User: A lone arginine stands out in a site rich in alanine and leucine on this Streptomyces protein, a PqqD family peptide modification chaperone.

The target sequence: MLTVAPGVYHADTEQGTAILNTRTGQWLSLAPAATQVWREALRHGSVDGLADRIAVPAGLDPAATQAAVARCVAALLEHGVLIDVARPVARRRRRWWR

The starting nanobody: QVQLVESGGGVVQPGRSLRLSCAASGSILFIDIMGWYRQAPGKQRELVASISSYNGRTNYADSVKGRFTISRDNSKNTMYLQMNSLKPEDTAVYYCYAGDSLLGRDGGADRSDYWGQGTQVTVSS

In silico complex, binder last:
Amino acid sequence: MLTVAPGVYHADTEQGTAILNTRTGQWLSLAPAATQVWREALRHGSVDGLADRIAVPAGLDPAATQAAVARCVAALLEHGVLIDVARPVARRRRRWWR
Amino acid sequence: QVQLVESGGGVVQPGRSLRLSCAASGSILFIDIMGWYRQAPGKQRELVASISSYNGRTNYADSVKGRFTISRDNSKNTMYLQMNSLKPEDTAVYYCYAGDSLLGRDGGADRSDYWGQGTQVTVSS
Repeated sequence: MLTVAPGVYHADTEQGTAILNTRTGQWLSLAPAATQVWREALRHGSVDGLADRIAVPAGLDPAATQAAVARCVAALLEHGVLIDVARPVARRRRRWWR
Repeated sequence: QVQLVESGGGVVQPGRSLRLSCAASGSILFIDIMGWYRQAPGKQRELVASISSYNGRTNYADSVKGRFTISRDNSKNTMYLQMNSLKPEDTAVYYCYAGDSLLGRDGGADRSDYWGQGTQVTVSS
């Protein structure tokens, strides 16, 4: 289950999402597509089905869209702003999830 | 990843028009900007025009304002450059560009830049 990491704060902005990681001192500004992934993860604990909900109406390749969503989740985990509470914290170079 | 395929280049006389096309495919969900760059022999590659994937905002080099128009057909994931009133100084290889930004616009490890192979435009009498 994906959730916000401890010590991480977030707020909606007009252009997307602002995220502060107080453990590292890092700020992230998510663009609209990454905001969509972030919101899905927080609302449902997963991004299952998101790629199809984006790709099918837009006429995008679903497999390529799923790979893009997965890459975004991996980046959010790498920055320490998301965690997966169903698994041990992955080492930085080895994040393989669902 | 992202594949960009250009078409529409060629040889034309001054004052004529050309339309370049760039079709994008692959993992294009996070493309936040597309554009055209050009490079003449012995010169640095320069931005010609760009268009935001999110709001359609355009930007043009001063040397092409009023003559060139960038547009995008989202249903085909294809970008166009309409080049009117062509001049010899527009002679260059034109490259399609797409920028991918996962976690913000600051760059870094999460940003990717994609380039097409280039198409030659020659404006000559």

How does the nanobody sit?

Advisor: Its CDR1 and CDR3 loops cover a mostly helical patch, with binder Asp100 forming a salt bridge to that arginine, Arg71. Every structure and binding effect here is computed, not measured. Numbering is sequential along each chain, and the reference is the best design so far.

User: The first trial makes the binder replacements S27D and L103Y. Ser27 grazes target Ala64 and Ala68, while Leu103 rests on target Leu30, Ala75, Leu76 and His79. What happens?

Advisor: The variant ranks lower. It has no reliable pose, so contacts cannot explain why.

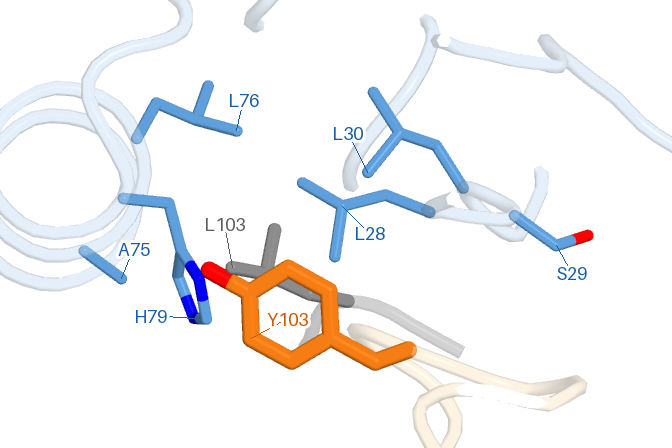
L103Y near target Leu30, Ala75 and His79, with the old side chain gray, the new one orange and the target blue. Only one of the repeated predictions is pictured each time, with dashes for its possible hydrogen bonds; a bond that most other predictions lack is treated as absent in the text.

User: What about I28T with L102R? Ile28 touches target Leu60, and Leu102 lies against target Arg71 and Cys72.

Advisor: Binding is predicted to be far weaker, and the placement is uncertain. Threonine offers less hydrophobic surface, and the new arginine may repel Arg71.

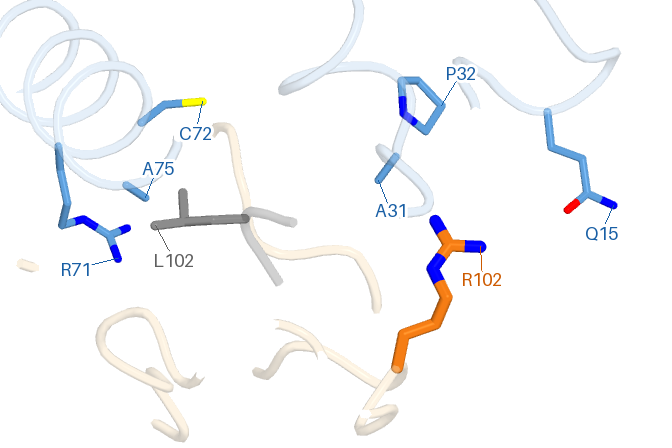
L102R, overlaid on the reference pose, near target Arg71 and Cys72.

User: And S27V with L102F, replacing the serine by target Ala68 and the leucine on target Cys72?

Advisor: They are expected to hurt badly. Both add bulk, but without a dependable model neither can be singled out.

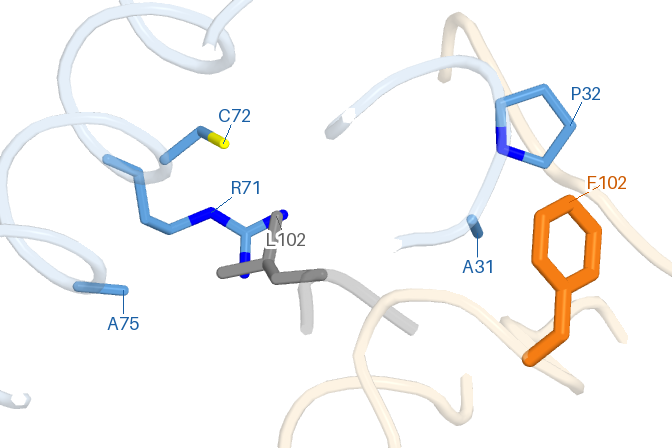
L102F, overlaid on the reference pose, near target Arg71, Cys72 and Ala75.

User: G26A replaces a glycine brushing target Ala64, and L103F the leucine on target Leu30. How do they fare?

Advisor: The pair ranks far lower, with no settled pose. The loop may need glycine's backbone freedom, or the ring may fit poorly.

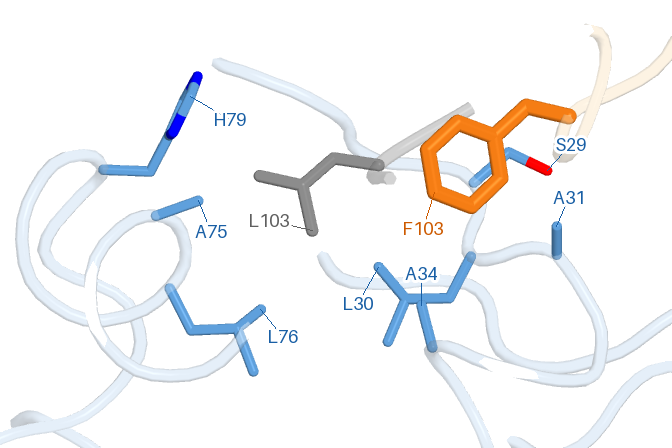
L103F, overlaid on the reference pose, near target Leu30, Ala75 and His79.

User: Suppose S27D joins G104I. Ser27 only skims the target, as does Gly104 at target Ser29.

Advisor: This ranks higher and becomes the reference. Asp27 meets target Ala68 and forms a salt bridge with Arg71. Ile104 lies against Ser29, and their backbones hydrogen-bond. Charge pairing and a grip on the target's strand could both contribute.

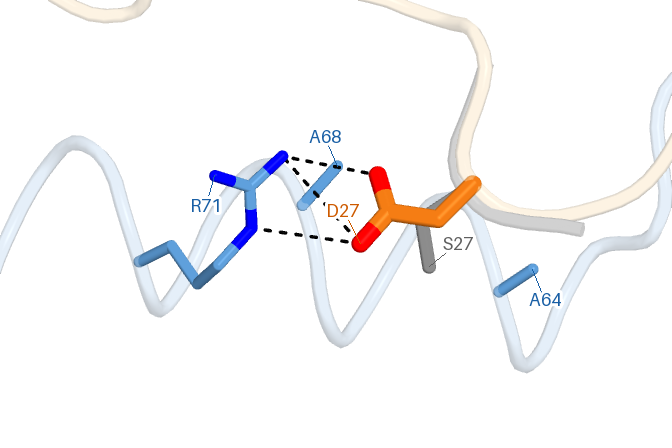
S27D beside target Ala64, Ala68 and Arg71.

User: What of D27S with R105P? Asp27 pairs with target Arg71, and Arg105 lightly touches target Gln26, Trp27, Leu28 and His79.

Advisor: Weaker binding is predicted. Pro105 settles against target Leu28, but the salt bridge at binder position 27 goes, and binder Tyr54 leaves target Ala31. Those losses may outweigh the gain.

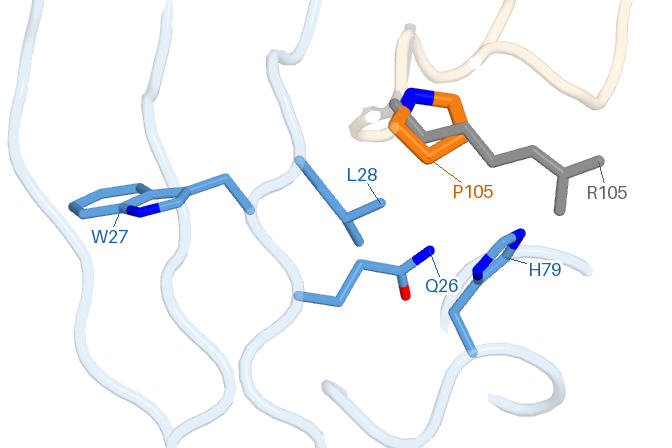
R105P beside target Gln26, Trp27, Leu28 and His79.

User: How about F30R and R105G? Phe30 nestles among target Ala33, Ala34, Ala68 and Cys72, while Arg105 makes only glancing contact.

Advisor: The design ranks far lower and cannot be placed reliably. A charge in that hydrophobic hollow is a plausible cause, though glycine could also loosen CDR3.

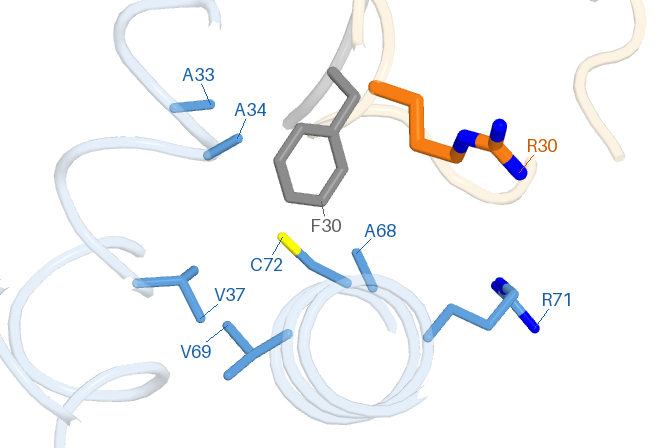
F30R among target Ala33, Ala34, Ala68 and Cys72.

User: Consider D27S with Y54F. Asp27 holds target Arg71, and Tyr54, in CDR2, covers target Ala31 and Pro32.

Advisor: That is expected to hurt. Ser27 hydrogen-bonds to the backbone of target Ala64, and Phe54 touches target Gln15 and Pro32. These contacts probably cannot make up for the salt bridge.

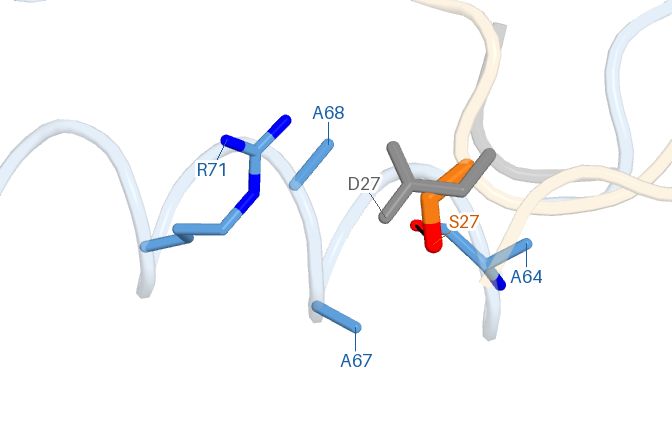
D27S beside target Ala64, Ala68 and Arg71.

User: And D27A with Y54F, replacing the same partners of target Arg71 and Pro32?

Advisor: This ranks far below the reference, with no trustworthy pose. It differs from the previous variant only at binder position 27, suggesting that serine's hydroxyl preserves something alanine cannot.

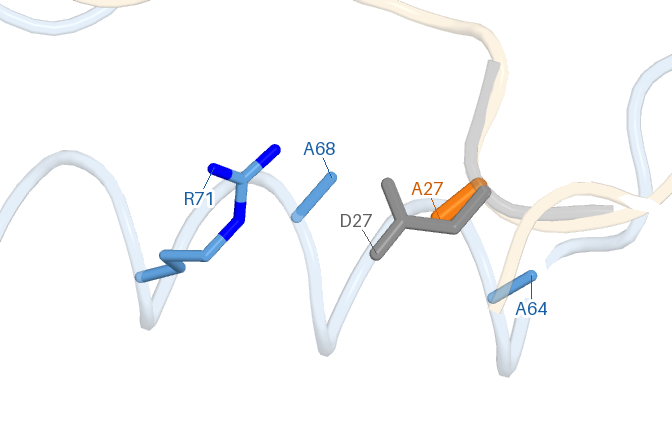
D27A beside target Ala64, Ala68 and Arg71.

User: What do G26A and I104R do? Gly26 sits by target Ala64, and Ile104 grips target Ser29.

Advisor: They are predicted to weaken binding greatly, and the pose is unresolved. Arginine may suit the strand less than isoleucine, but G26A also appeared in an earlier setback.

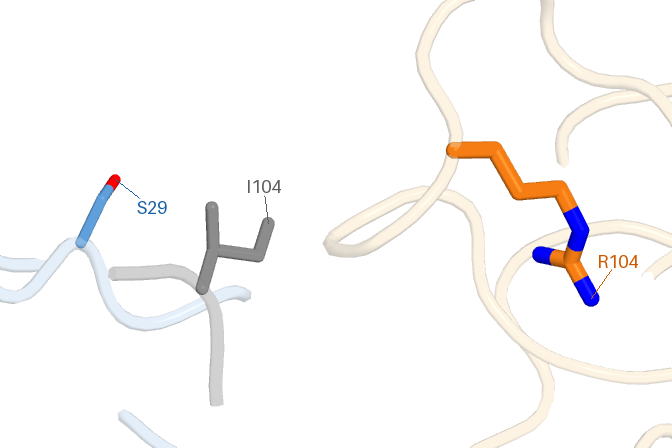
I104R, overlaid on the reference pose, beside target Ser29.

User: Take L102E with D106I. Leu102 contacts target Arg71 and Cys72, while Asp106 rests against target Trp27, their backbones hydrogen-bonded.

Advisor: A steep drop in rank follows, without a clear pose. Glutamate might pair with Arg71, but burying it beside Cys72 could be costly. Ile106 may also disturb the loop.

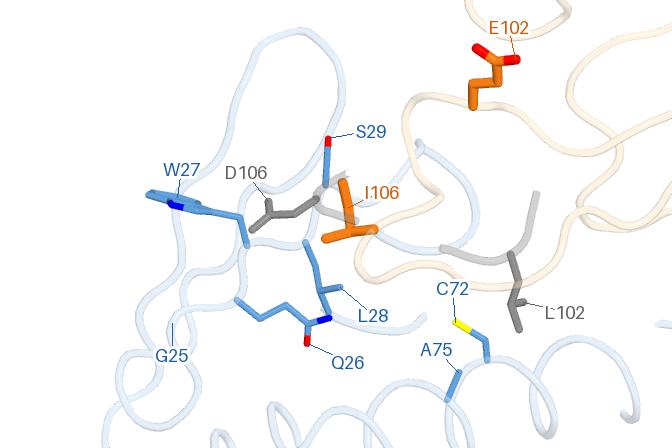
D106I and L102E, overlaid on the reference pose, near target Trp27, Cys72 and Ala75.

User: What if L102F and L103Y come together, replacing the leucines on target Cys72 and Leu30?

Advisor: The design is predicted to bind far more tightly and becomes the reference. Phe102 covers target Arg71, Cys72 and Ala75, with a backbone hydrogen bond to Ala31. Tyr103 lies along target Leu28, Ser29 and Leu30 and hydrogen-bonds to His79. Binder Ile104 also reaches target Gln15 and Leu30.

Each replacement appeared earlier in a lower-ranked variant, so the rings may need each other, or the loop anchoring that came with Ile104.

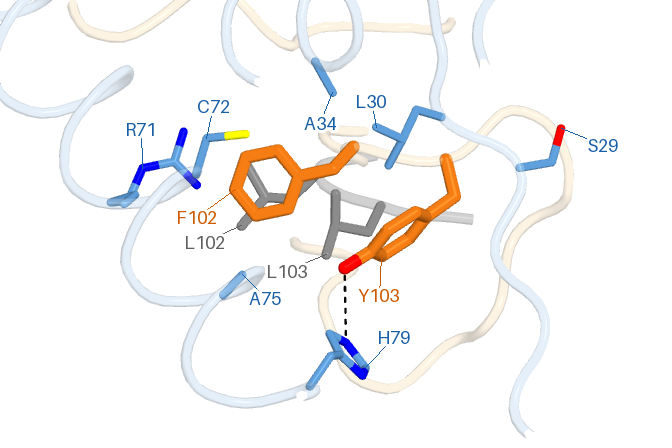
L103Y and L102F among target Leu30, Arg71, Cys72 and His79.

User: How do F102L and Y103I compare? Phe102 spans target Arg71 to Ala75, and Tyr103 bonds to target His79.

Advisor: They rank far lower. Leu102 keeps Arg71 and Cys72, and Ile103 touches target Leu28, Leu30, Ala75, Leu76 and His79. However, their predecessors' hydrogen bonds vanish, and binder Ile104 leaves target Gln15, Leu30 and Ala31. The rings seem to position the whole loop.

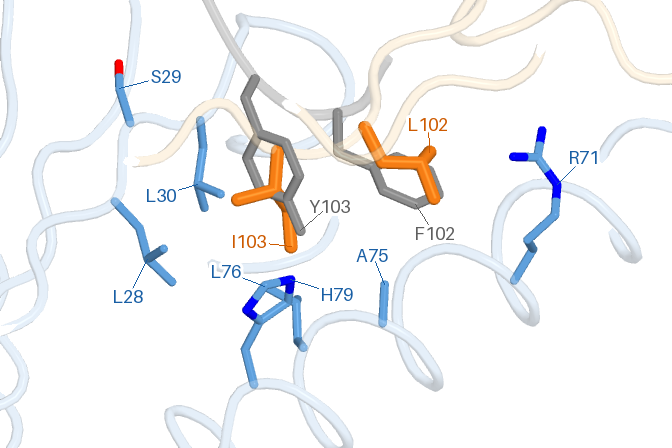
Y103I and F102L near target Leu30, Arg71 and His79.

User: And F102Y with Y103E, changing the rings on target Cys72 and Leu30?

Advisor: Much weaker binding is expected, and the nanobody shifts. Tyr102 moves to target Ala33, Ala68 and Val69, while Glu103 takes over the backbone bond to Ala31. Binder Ile104 gains target Leu28, but binder Ile28 loses target Leu60, and binder Leu29 loses Ala33 and Ala68. Added polarity may unseat CDR3, displacing CDR1 too.

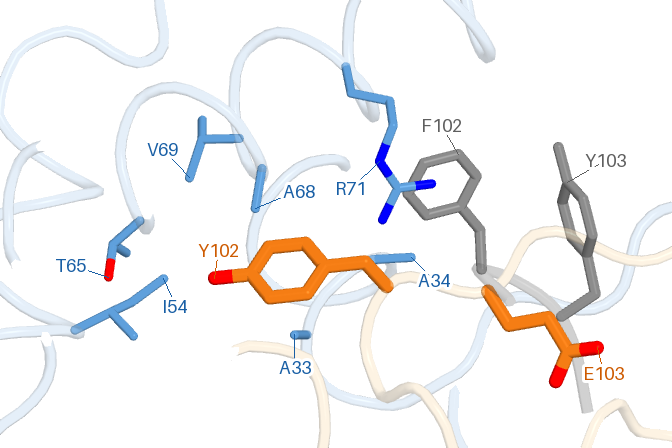
F102Y and Y103E near target Ala33, Ala68, Val69 and Arg71.

User: What about F102W with Y103I, again replacing the rings against target Cys72 and His79?

Advisor: These are expected to hurt severely, and no convincing pose emerges. Tryptophan may be too large, and isoleucine lacks the hydroxyl for His79.

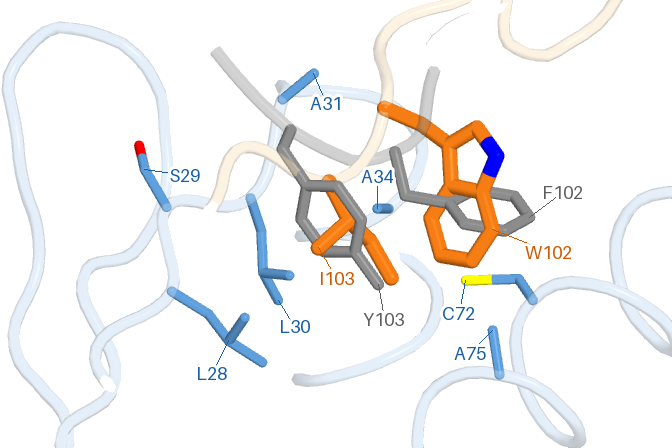
F102W and Y103I near target Leu30, Ala31, Cys72 and Ala75.

User: G26T and D27E alter the glycine near target Ala64 and the aspartate paired with target Arg71. What results?

Advisor: The variant ranks far lower, its placement unclear. The charge is retained, so glutamate's extra length or the loss of glycine may be responsible.

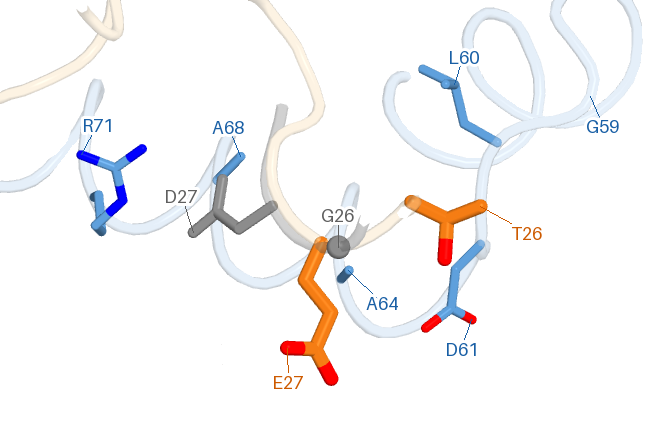
D27E and G26T, overlaid on the reference pose, near target Ala64, Ala68 and Arg71.

User: And S53T with G99R? Neither Ser53 nor Gly99 consistently touches the target.

Advisor: The pair ranks higher and is carried forward. Neither new residue makes a lasting target contact, so the interface does not explain the gain. An effect on loop shape is possible.

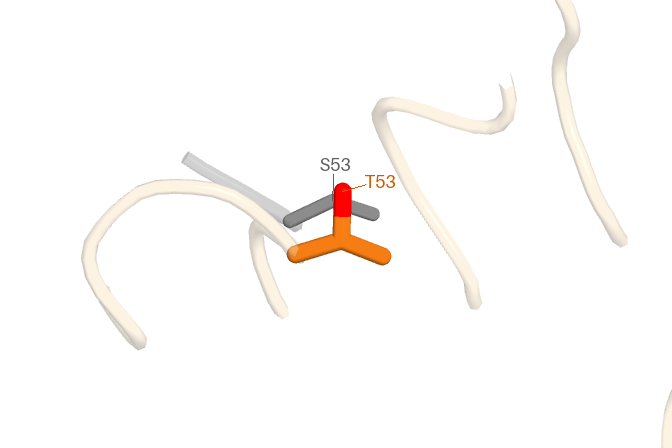
S53T, with no target residue close enough to be drawn.

User: Which design is best overall?

Advisor: That one, carrying S27D, S53T, G99R, L102F, L103Y and G104I. It ranks far above the start, with a confidently predicted interface.

Its sequence: QVQLVESGGGVVQPGRSLRLSCAASGDILFIDIMGWYRQAPGKQRELVASISTYNGRTNYADSVKGRFTISRDNSKNTMYLQMNSLKPEDTAVYYCYARDSFYIRDGGADRSDYWGQGTQVTVSS

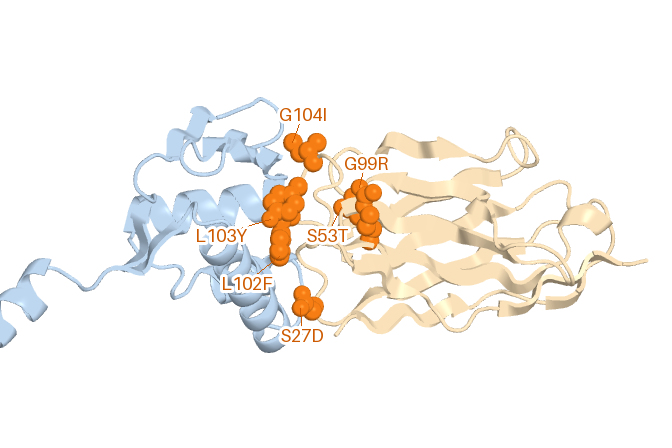
The final complex, with the target pale blue, the binder pale orange and changed side chains as orange spheres.

User: What does this target want from a binder?

Advisor: The predictions favor short acidic side chains, binder Asp27 and Asp100, around target Arg71. Hydrophobic binder Ile28, Leu29 and Phe30 cover target Leu60 and the alanine-rich helices, while Tyr54 rests on target Pro32.

In CDR3, they favor Phe102 over target Cys72 together with Tyr103, which joins binder Asp110 in hydrogen-bonding to target His79. Binder Ile104 adds hydrophobic contact and backbone pairing along the target strand at Ser29.

They disfavor charges at binder positions 30 and 102 to 104, giving up the aromatic pair, and replacing Gly26 or Asp27. Because replacements came in pairs, these preferences describe combinations more firmly than single residues.